Designing a minibinder for an AcrR family regulator

Tyrosine, lysine and arginine pose an awkward problem for a binder. Each combines a stretch of carbon that can be buried with a polar or charged tip that needs water or a partner. Our site, on an AcrR family transcriptional regulator from Burkholderiaceae, is rich in all three, with aspartates mixed in among the positive charges.

The target sequence is: MNAQEKKSQAKTRRNATLRWGQESLGQEEQHRLRRAVLFETAARAFNETGYYNTTLEELAKRLNVTKPALYYYVKDKDDILFECNRMALQHMQAALEEAENGTESGMQKLGDFLTRYTELMTNDFGACLIRTGLQPLRPESRAKLRVLANRLDKALRGIVAQGVEDGSIRVCDPKMVSYAIFGGFNGIATWFQPGGEMQPADVTAHFLDLFVHGLQPSKRRPR

The starting minibinder, 86 residues long, is: GEELDEFGYTARQRQAQLNDANSTIADHTELRREAAMNFARVSRLLAEGRASDPAKARRQHRFFKDAIAWDDEALRRSRARRRELQ

Co-folded model of the target and the binder:
């Protein structure tokens, strides 16, 4: 590429930034909106065509911007996957912080968490987190996200342990419960089809009923 | 089926990541060159007192300086990634 094309691309990078979001908003708010659109589009692309098959050129095309405009927000494709997964994990961290501030029983906190988790597992970010995962990332990026994932696991175990302590959850091993919950609910991201017959709320209701009541017919329901 | 390397990548996945790194290095190299040229131009205008809108020129000066730093960090990371994958 010659110098005129490079200068045009630099100007386009700035101009594309101003055109991605609503121009009536402040610059900081427009920046946040453009980042959100970038990462939503990226997660969808990774889910549709695969991480390794998705290029920055394709992402720029989907966003109707030049490739250099993307570099205003990210340094490389690793940054993009990192942010997609970080946003998913931090969304769940925020839900856990809300639960920790409440006075609800452990069982109720578990139900609220799993409702939020199903919402994640039925959108593009949850699908990206489960289907693409962390394996393509640089070791440093992967390590940072593992810290967040470990915090999420520990927080879930804490909710279960609280429920055992307060009597809302029967005696059990919180570690094993966490394995079963994540194993089952992560699977939603692999088979759920938006626009199908089943809504996220339906999935939540079925899975929660299973964990609360089990499969055996019962004449004595847990309190 | 393809064998996995020490990072759990197939040969095709490793090559795709190398292609990404090379493309990113090429892109940031060119963007850095342009940012450096503009930084020098704006720096000269400010030093000589010839900017028609000095406040705008100072904002441009900061923008291009930050762009150079951004491109430099991206190049450092992408080159390190390429070395890892080779």
């Amino acid at each position: 590429m010659n110098a005129q094309e490079k200068k045009s691309q630099a100007k386009t990078r700035r101009n594309a930034t101003l055109r991605w979001g609503q121009e009536s908003l402040g610059q900081e708010e427009q920046h946040r909106l453009r980042r959100a659109v970038l990462f939503e589009t990226a997660a969808r692309a990774f889910n549709e065509t695969g991480y390794y098959n998705t290029t920055l050129e394709e992402l720029a095309k989907r966003l109707n911007v030049t490739k250099p405009a993307l570099y205003y927000y990210v340094k490389d494709k690793d940054d993009i996957l990192f942010e997609c997964n970080r946003m998913a994990l931090q969304h769940m961290q925020a839900a856990l912080e809300e639960a920790e501030n409440g006075t609800e029983s452990g069982m109720q906190k578990l139900g609220d968490f799993l409702t939020r988790y199903t919402e994640l597992m039925t959108n593009d970010f949850g699908a990206c987190l489960i289907r693409t995962g962390l394996q393509p990332l640089r070791p440093e990026s992967r390590a940072k996200l593992r810290v967040l994932a470990n915090r999420l696991d520990k927080a879930l175990r804490g909710i279960v342990a609280q429920g055992v302590e307060d009597g809302s959850i029967r005696v059990c091993d919180p570690k094993m419960v966490s394995y079963a919950i994540f194993g089952g609910f992560n699977g939603i991201a692999t088979w759920f089809q938006p626009g199908g017959e089943m809504q996220p709320a339906d999935v939540t209701a079925h899975f929660l009923d299973l964990f609360v009541h089990g499969l055996q017919p019962s004449k004595r329901r847990p309190r | 089926g393809e064998e996995l390397d020490e990072f759990g990548y197939t040969a095709r996945q490793r090559q795709a990541q190398l292609n990404d790194a090379n493309s990113t290095i090429a892109d940031h190299t060119e963007l850095r060159r342009e940012a450096a040229m503009n930084f020098a131009r704006v720096s000269r205008l400010l030093a000589e007192g010839r900017a028609s809108d000095p406040a705008k020129a100072r904002r441009q000066h900061r923008f291009f300086k930050d762009a150079i730093a951004w491109d430099d960090e991206a190049l450092r990371r992408s080159r390190a990634r390429r070395r890892e994958l080779q």

All structures and binding outcomes here are computational estimates, and none has been measured in an experiment.

Two binder helices lie against the target's stretch from K67 to D79. The first also meets target Y52, and the loop before it reaches target Q135 and R142. Each new design is made from, and compared with, the best so far, which we call the reference.

What happens when D27->N and E73->Q turn two binder acids into amides? On the first helix, D27 forms a salt bridge with target K67 and a hydrogen bond with target Y71, while E73 on the second rests against target K75. Predicted binding is reduced. The binder shifts position, with N27 grazing target V37 and Q73 lying against target N64. Losing the salt bridge may contribute, but the two mutations cannot be judged separately.

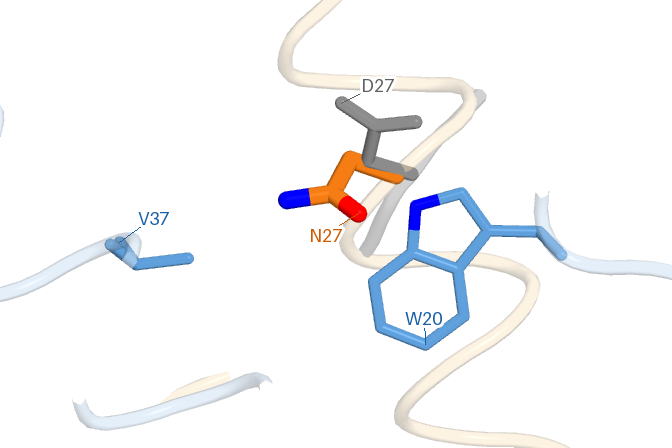
D27->N near target W20 and V37, with the designs overlaid, the old side chain gray, the new one orange and target residues blue. The close-ups each come from a single predicted structure, whose polar contacts are dashed; the discussion ignores those that don't recur across predictions.

How does A74->L fare, enlarging a second-helix alanine that touches target K75? The design is much less likely to bind, by the model. No reliable bound arrangement emerges, and a reasonable guess is that leucine needs more room than the lysine leaves.

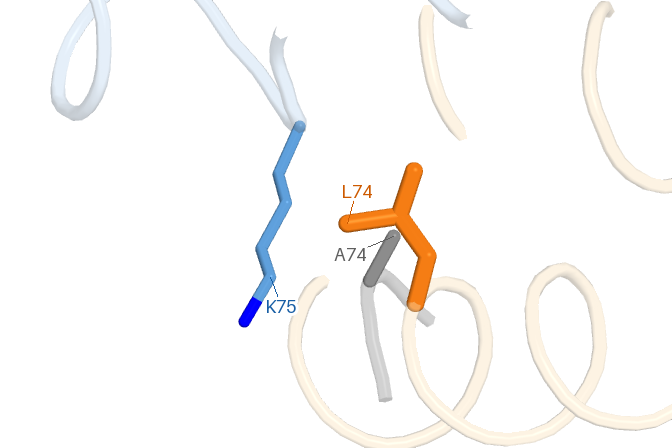
A74->L beside target K75.

What about D27->W with W70->V? Binder D27 pairs with target K67 and Y71, while W70, on the second helix, hydrogen-bonds to the backbone of target Y71 and covers target Y73, V74 and K75. Predicted binding is far weaker, and the binder cannot be placed with confidence. Either change could be responsible: tryptophan has no charge to offer the lysine, and valine lacks the broad ring and its hydrogen-bond donor.

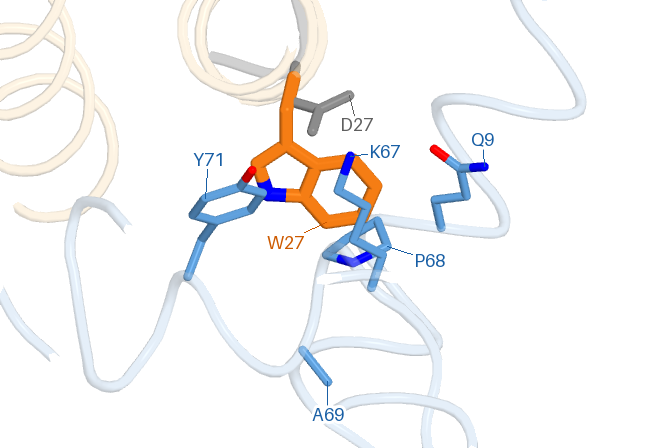
D27->W overlaid on the reference, near target K67, P68 and Y71.

What does D27->F do alongside A74->D? These replace the acid facing target K67 and Y71 and the alanine against target K75. The design comes out far behind in the prediction, with no dependable contacts to inspect. Phenylalanine cannot make the salt bridge, and aspartate, though opposite in charge to K75, may crowd it.

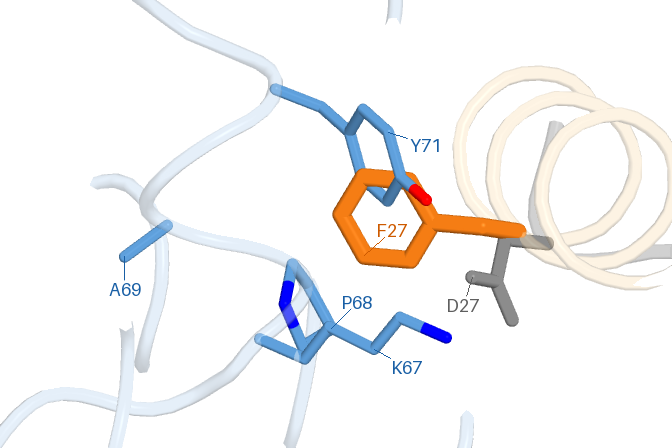
D27->F overlaid on the reference, near target K67, P68, A69 and Y71.

How do H28->I and E30->Q affect the first helix? H28 lies against target Y71 and hydrogen-bonds to the backbone of target K75, while E30 touches target K6. The pair is predicted to be very harmful and leaves the binder's placement uncertain. Isoleucine's side chain cannot form histidine's hydrogen bond, although the lost charge at position 30 could matter too.

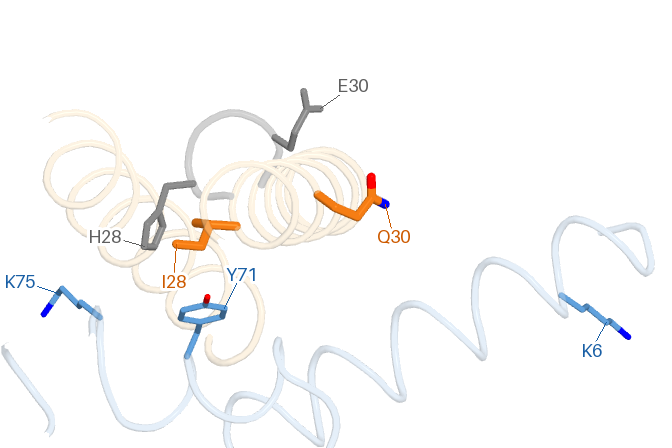
H28->I and E30->Q with target K6, Y71 and K75.

What follows from Y9->H and D20->R? In the binder's opening loop, Y9 hydrogen-bonds to target R142 and the backbone of target Q135. On the first helix, D20 forms a salt bridge with target K77. Predicted binding is sharply reduced, and no convincing complex appears. Arginine would put a positive charge beside the lysine, and histidine may be too short for tyrosine's partners, so both are suspects.

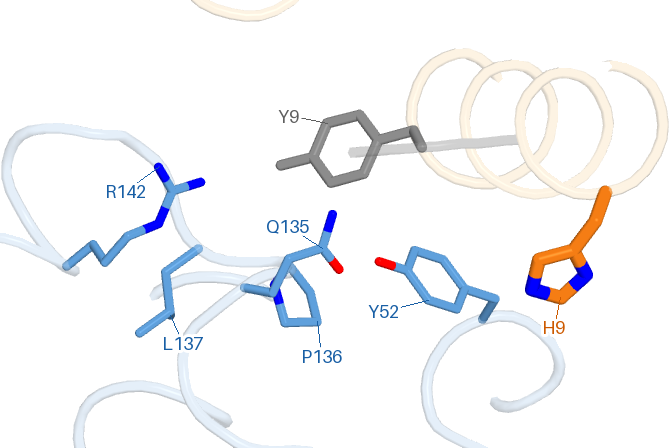
Y9->H overlaid on the reference, near target Q135, P136 and R142.

What if E30->Y is combined with A74->Q, at the positions touching target K6 and K75 respectively? This design is far less likely to bind, by the model, and its docking is unresolved. Tyrosine may share the blame, but leucine, aspartate and glutamine at position 74 all fit the idea of a tight space.

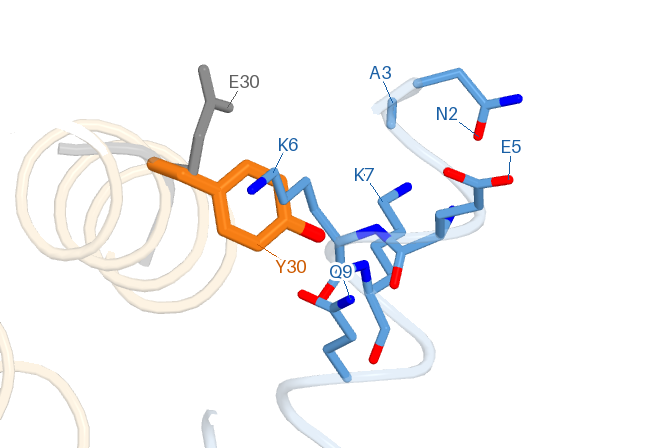
E30->Y overlaid on the reference, near target E5, K6, K7 and Q9.

Does length matter in E34->D, which shortens a first-helix acid resting on target A10? Predicted binding is much weaker, with no trustworthy placement. The modest original contact does not explain so large an effect, though aspartate's lower tendency to form helices might.

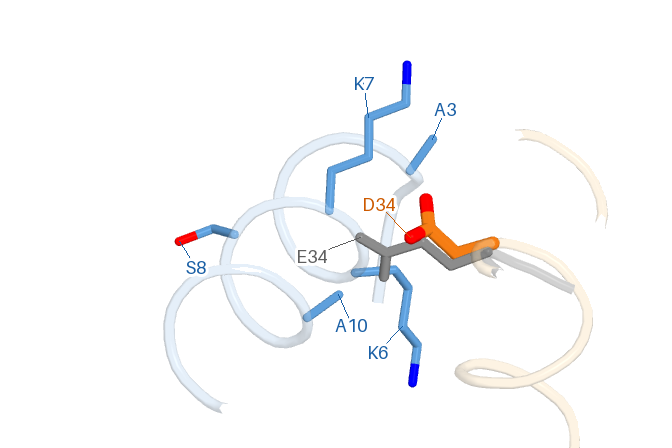
E34->D overlaid on the reference, near target K6, K7 and A10.

How does the site respond to L31->D, where a first-helix leucine sits against target R13 and Y71? The mutation is predicted to be very harmful, and the model settles on no clear complex. An acid could in principle pair with the arginine, but leucine's nonpolar cover for the tyrosine is probably worth more.

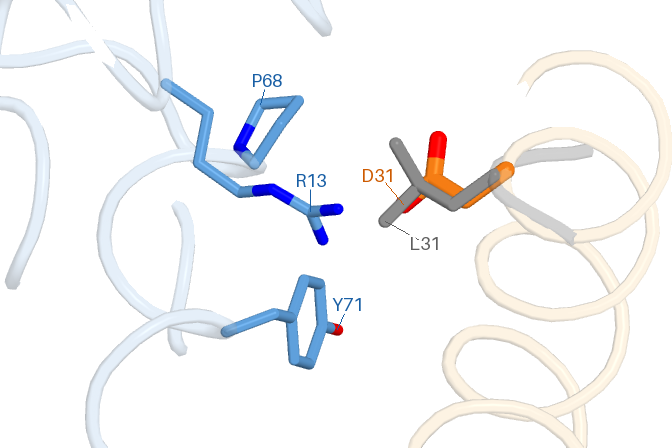
L31->D overlaid on the reference, near target R13, P68 and Y71.

What does H28->E do alone, replacing the histidine that meets target Y71 and the backbone of K75? It comes out far behind in the prediction, without a reliable docking. Glutamate, like isoleucine earlier, has neither a ring nor a side-chain hydrogen-bond donor under ordinary conditions, which suggests that one or both are needed here.

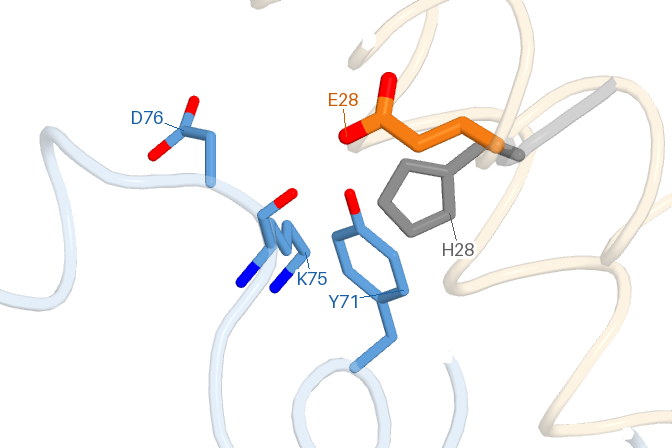
H28->E overlaid on the reference, near target Y71, K75 and D76.

What about Q60->E, at a second-helix position with no consistent target contact? Predicted binding is improved, and this design becomes the reference. E60 has no regular partner either, so direct contacts do not explain the gain. Longer-range attraction to the positively charged site is one possibility.

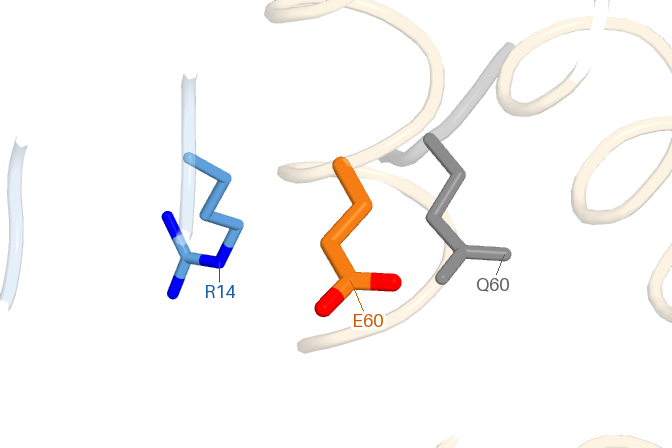
Q60->E with target R14.

With E60 carried forward, how does Q13->L fare, replacing a first-helix glutamine that rests on target Y52? Predicted binding is far weaker. The binder docks differently, with L13 against target T115 and E119. Leucine might seem a natural partner for a tyrosine ring, but glutamine's polar tip may help hold the original arrangement.

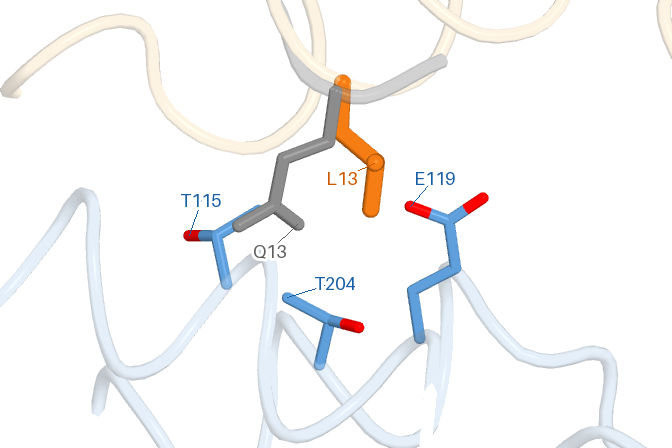
Q13->L near target T115, E119 and T204, with the reference overlaid on the new placement.

What do A16->S and A67->R do together? On the first helix, A16 touches target Y52, while A67 on the second makes no lasting contact. Predicted binding is stronger, and both mutations join the reference. S16 keeps the packing and adds a hydrogen bond to the backbone of target Y52. Binder R67 lies along target Y71 and Y72 and bonds to the backbone of Y71.

Elsewhere, binder F7 gains contacts with target P139 and R142, and binder Q13 bonds to target Q135, while binder Y9 loses its bond to that residue's backbone. The added hydrogen bonds plausibly help, but this design cannot tell us which mutation matters.

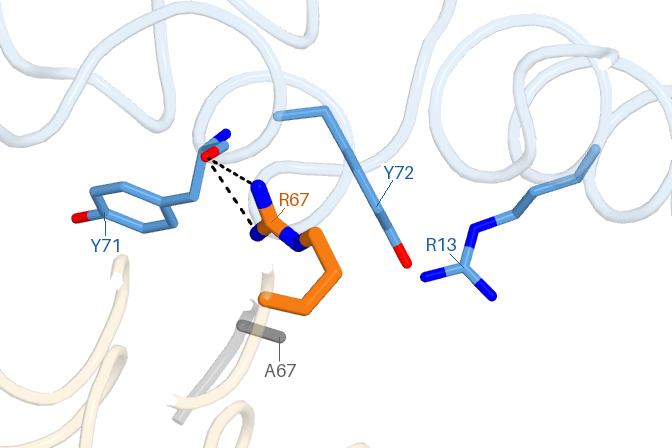
A67->R with target R13, Y71 and Y72.

What happens when R67->S swaps that arginine, which lies along target Y71 and Y72, for a small serine? Predicted binding is essentially unchanged, and the reference keeps R67. S67 has no regular target partner, so the arginine's contacts appear dispensable. That points to S16 as the likelier source of the previous gain, although it is not tested with alanine at position 67.

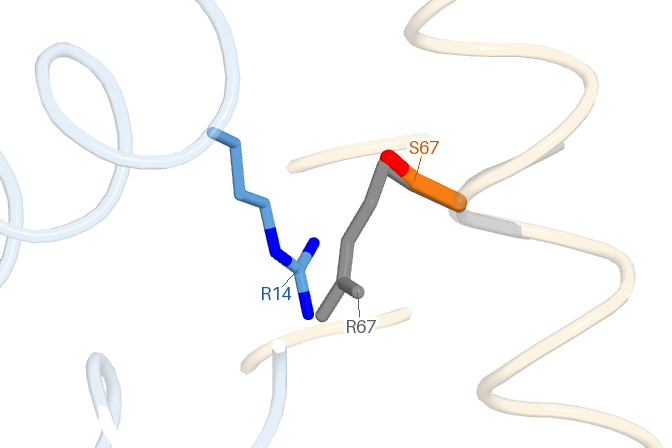
R67->S near target R14, with the designs overlaid.

How about A51->P, in a binder loop that makes no sustained contact with the target at this position? The mutation is predicted to be harmless but brings no clear gain, so the reference keeps alanine. P51 also finds no partner, while binder D20 loses its packing against target K77. A loop outside the interface can presumably accommodate proline's restricted backbone.

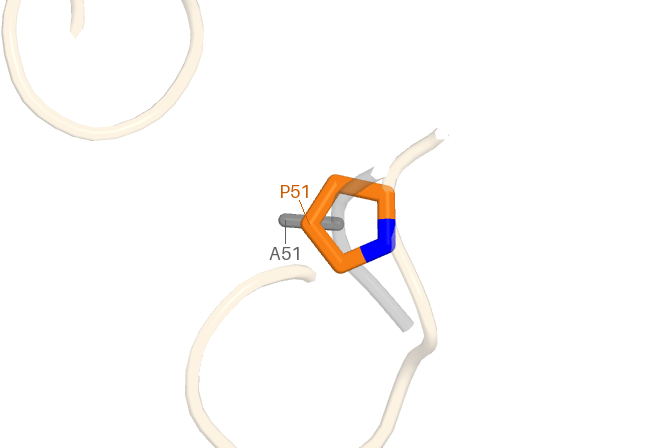
A51->P, with no target residue close enough to draw.

What do Q13->I and L31->P do to the first helix? In the reference, Q13 rests on target Y52 and hydrogen-bonds to target Q135, while L31 covers target Y71. The design comes out far behind in the prediction. The binder sits differently, and I13 has no consistent partner, though P31 still touches Y71. Isoleucine, like leucine before it, lacks glutamine's amide, and proline tends to disrupt helices, so either could be responsible.

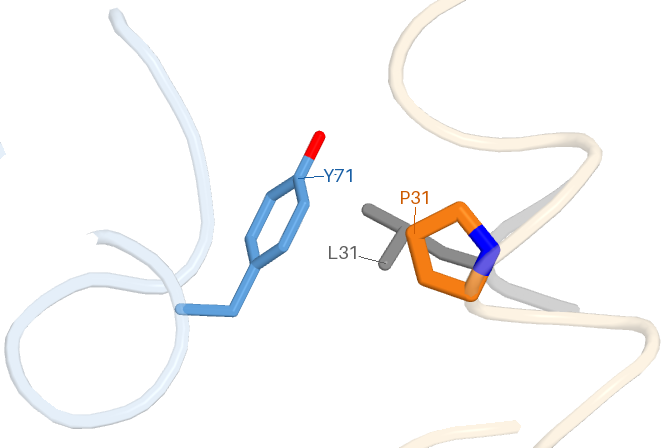
L31->P beside target Y71, with the reference overlaid on the new placement.

The best design overall carries Q60->E, A16->S and A67->R. Its predicted binding is far stronger than that of the starting minibinder, and its interface is modelled with confidence.

Its sequence is: GEELDEFGYTARQRQSQLNDANSTIADHTELRREAAMNFARVSRLLAEGRASDPAKARREHRFFKDRIAWDDEALRRSRARRRELQ

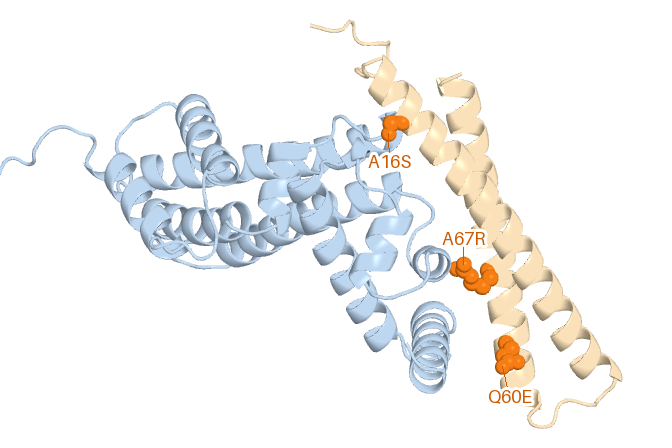
The final complex, with the target pale blue, the binder pale orange and the side chains that differ from the start shown as orange spheres.

For this target, the predictions favor a binder that surrounds target Y71 and gives the nearby lysines acidic partners. On the first helix, that means aspartates at 20 and 27 facing target K77 and K67, a hydrogen-bonding ring such as histidine at 28, and a nonpolar, helix-friendly leucine at 31. On the second, they favor a broad tryptophan at 70 and a small alanine at 74, both against target K75. The evidence for positions 20, 27 and 70 comes only from paired mutations, so it is less direct.

Around target Y52, the predictions favor side chains that can both pack and hydrogen-bond, namely glutamine at binder position 13 and probably serine at 16. They also prefer glutamate at 34 and 60, for reasons the contacts leave open, while position 67 accepts either arginine or serine. They argue against adding bulk at 74, putting an acid at 28 or 31, shortening the acid at 34, or making position 13 purely nonpolar.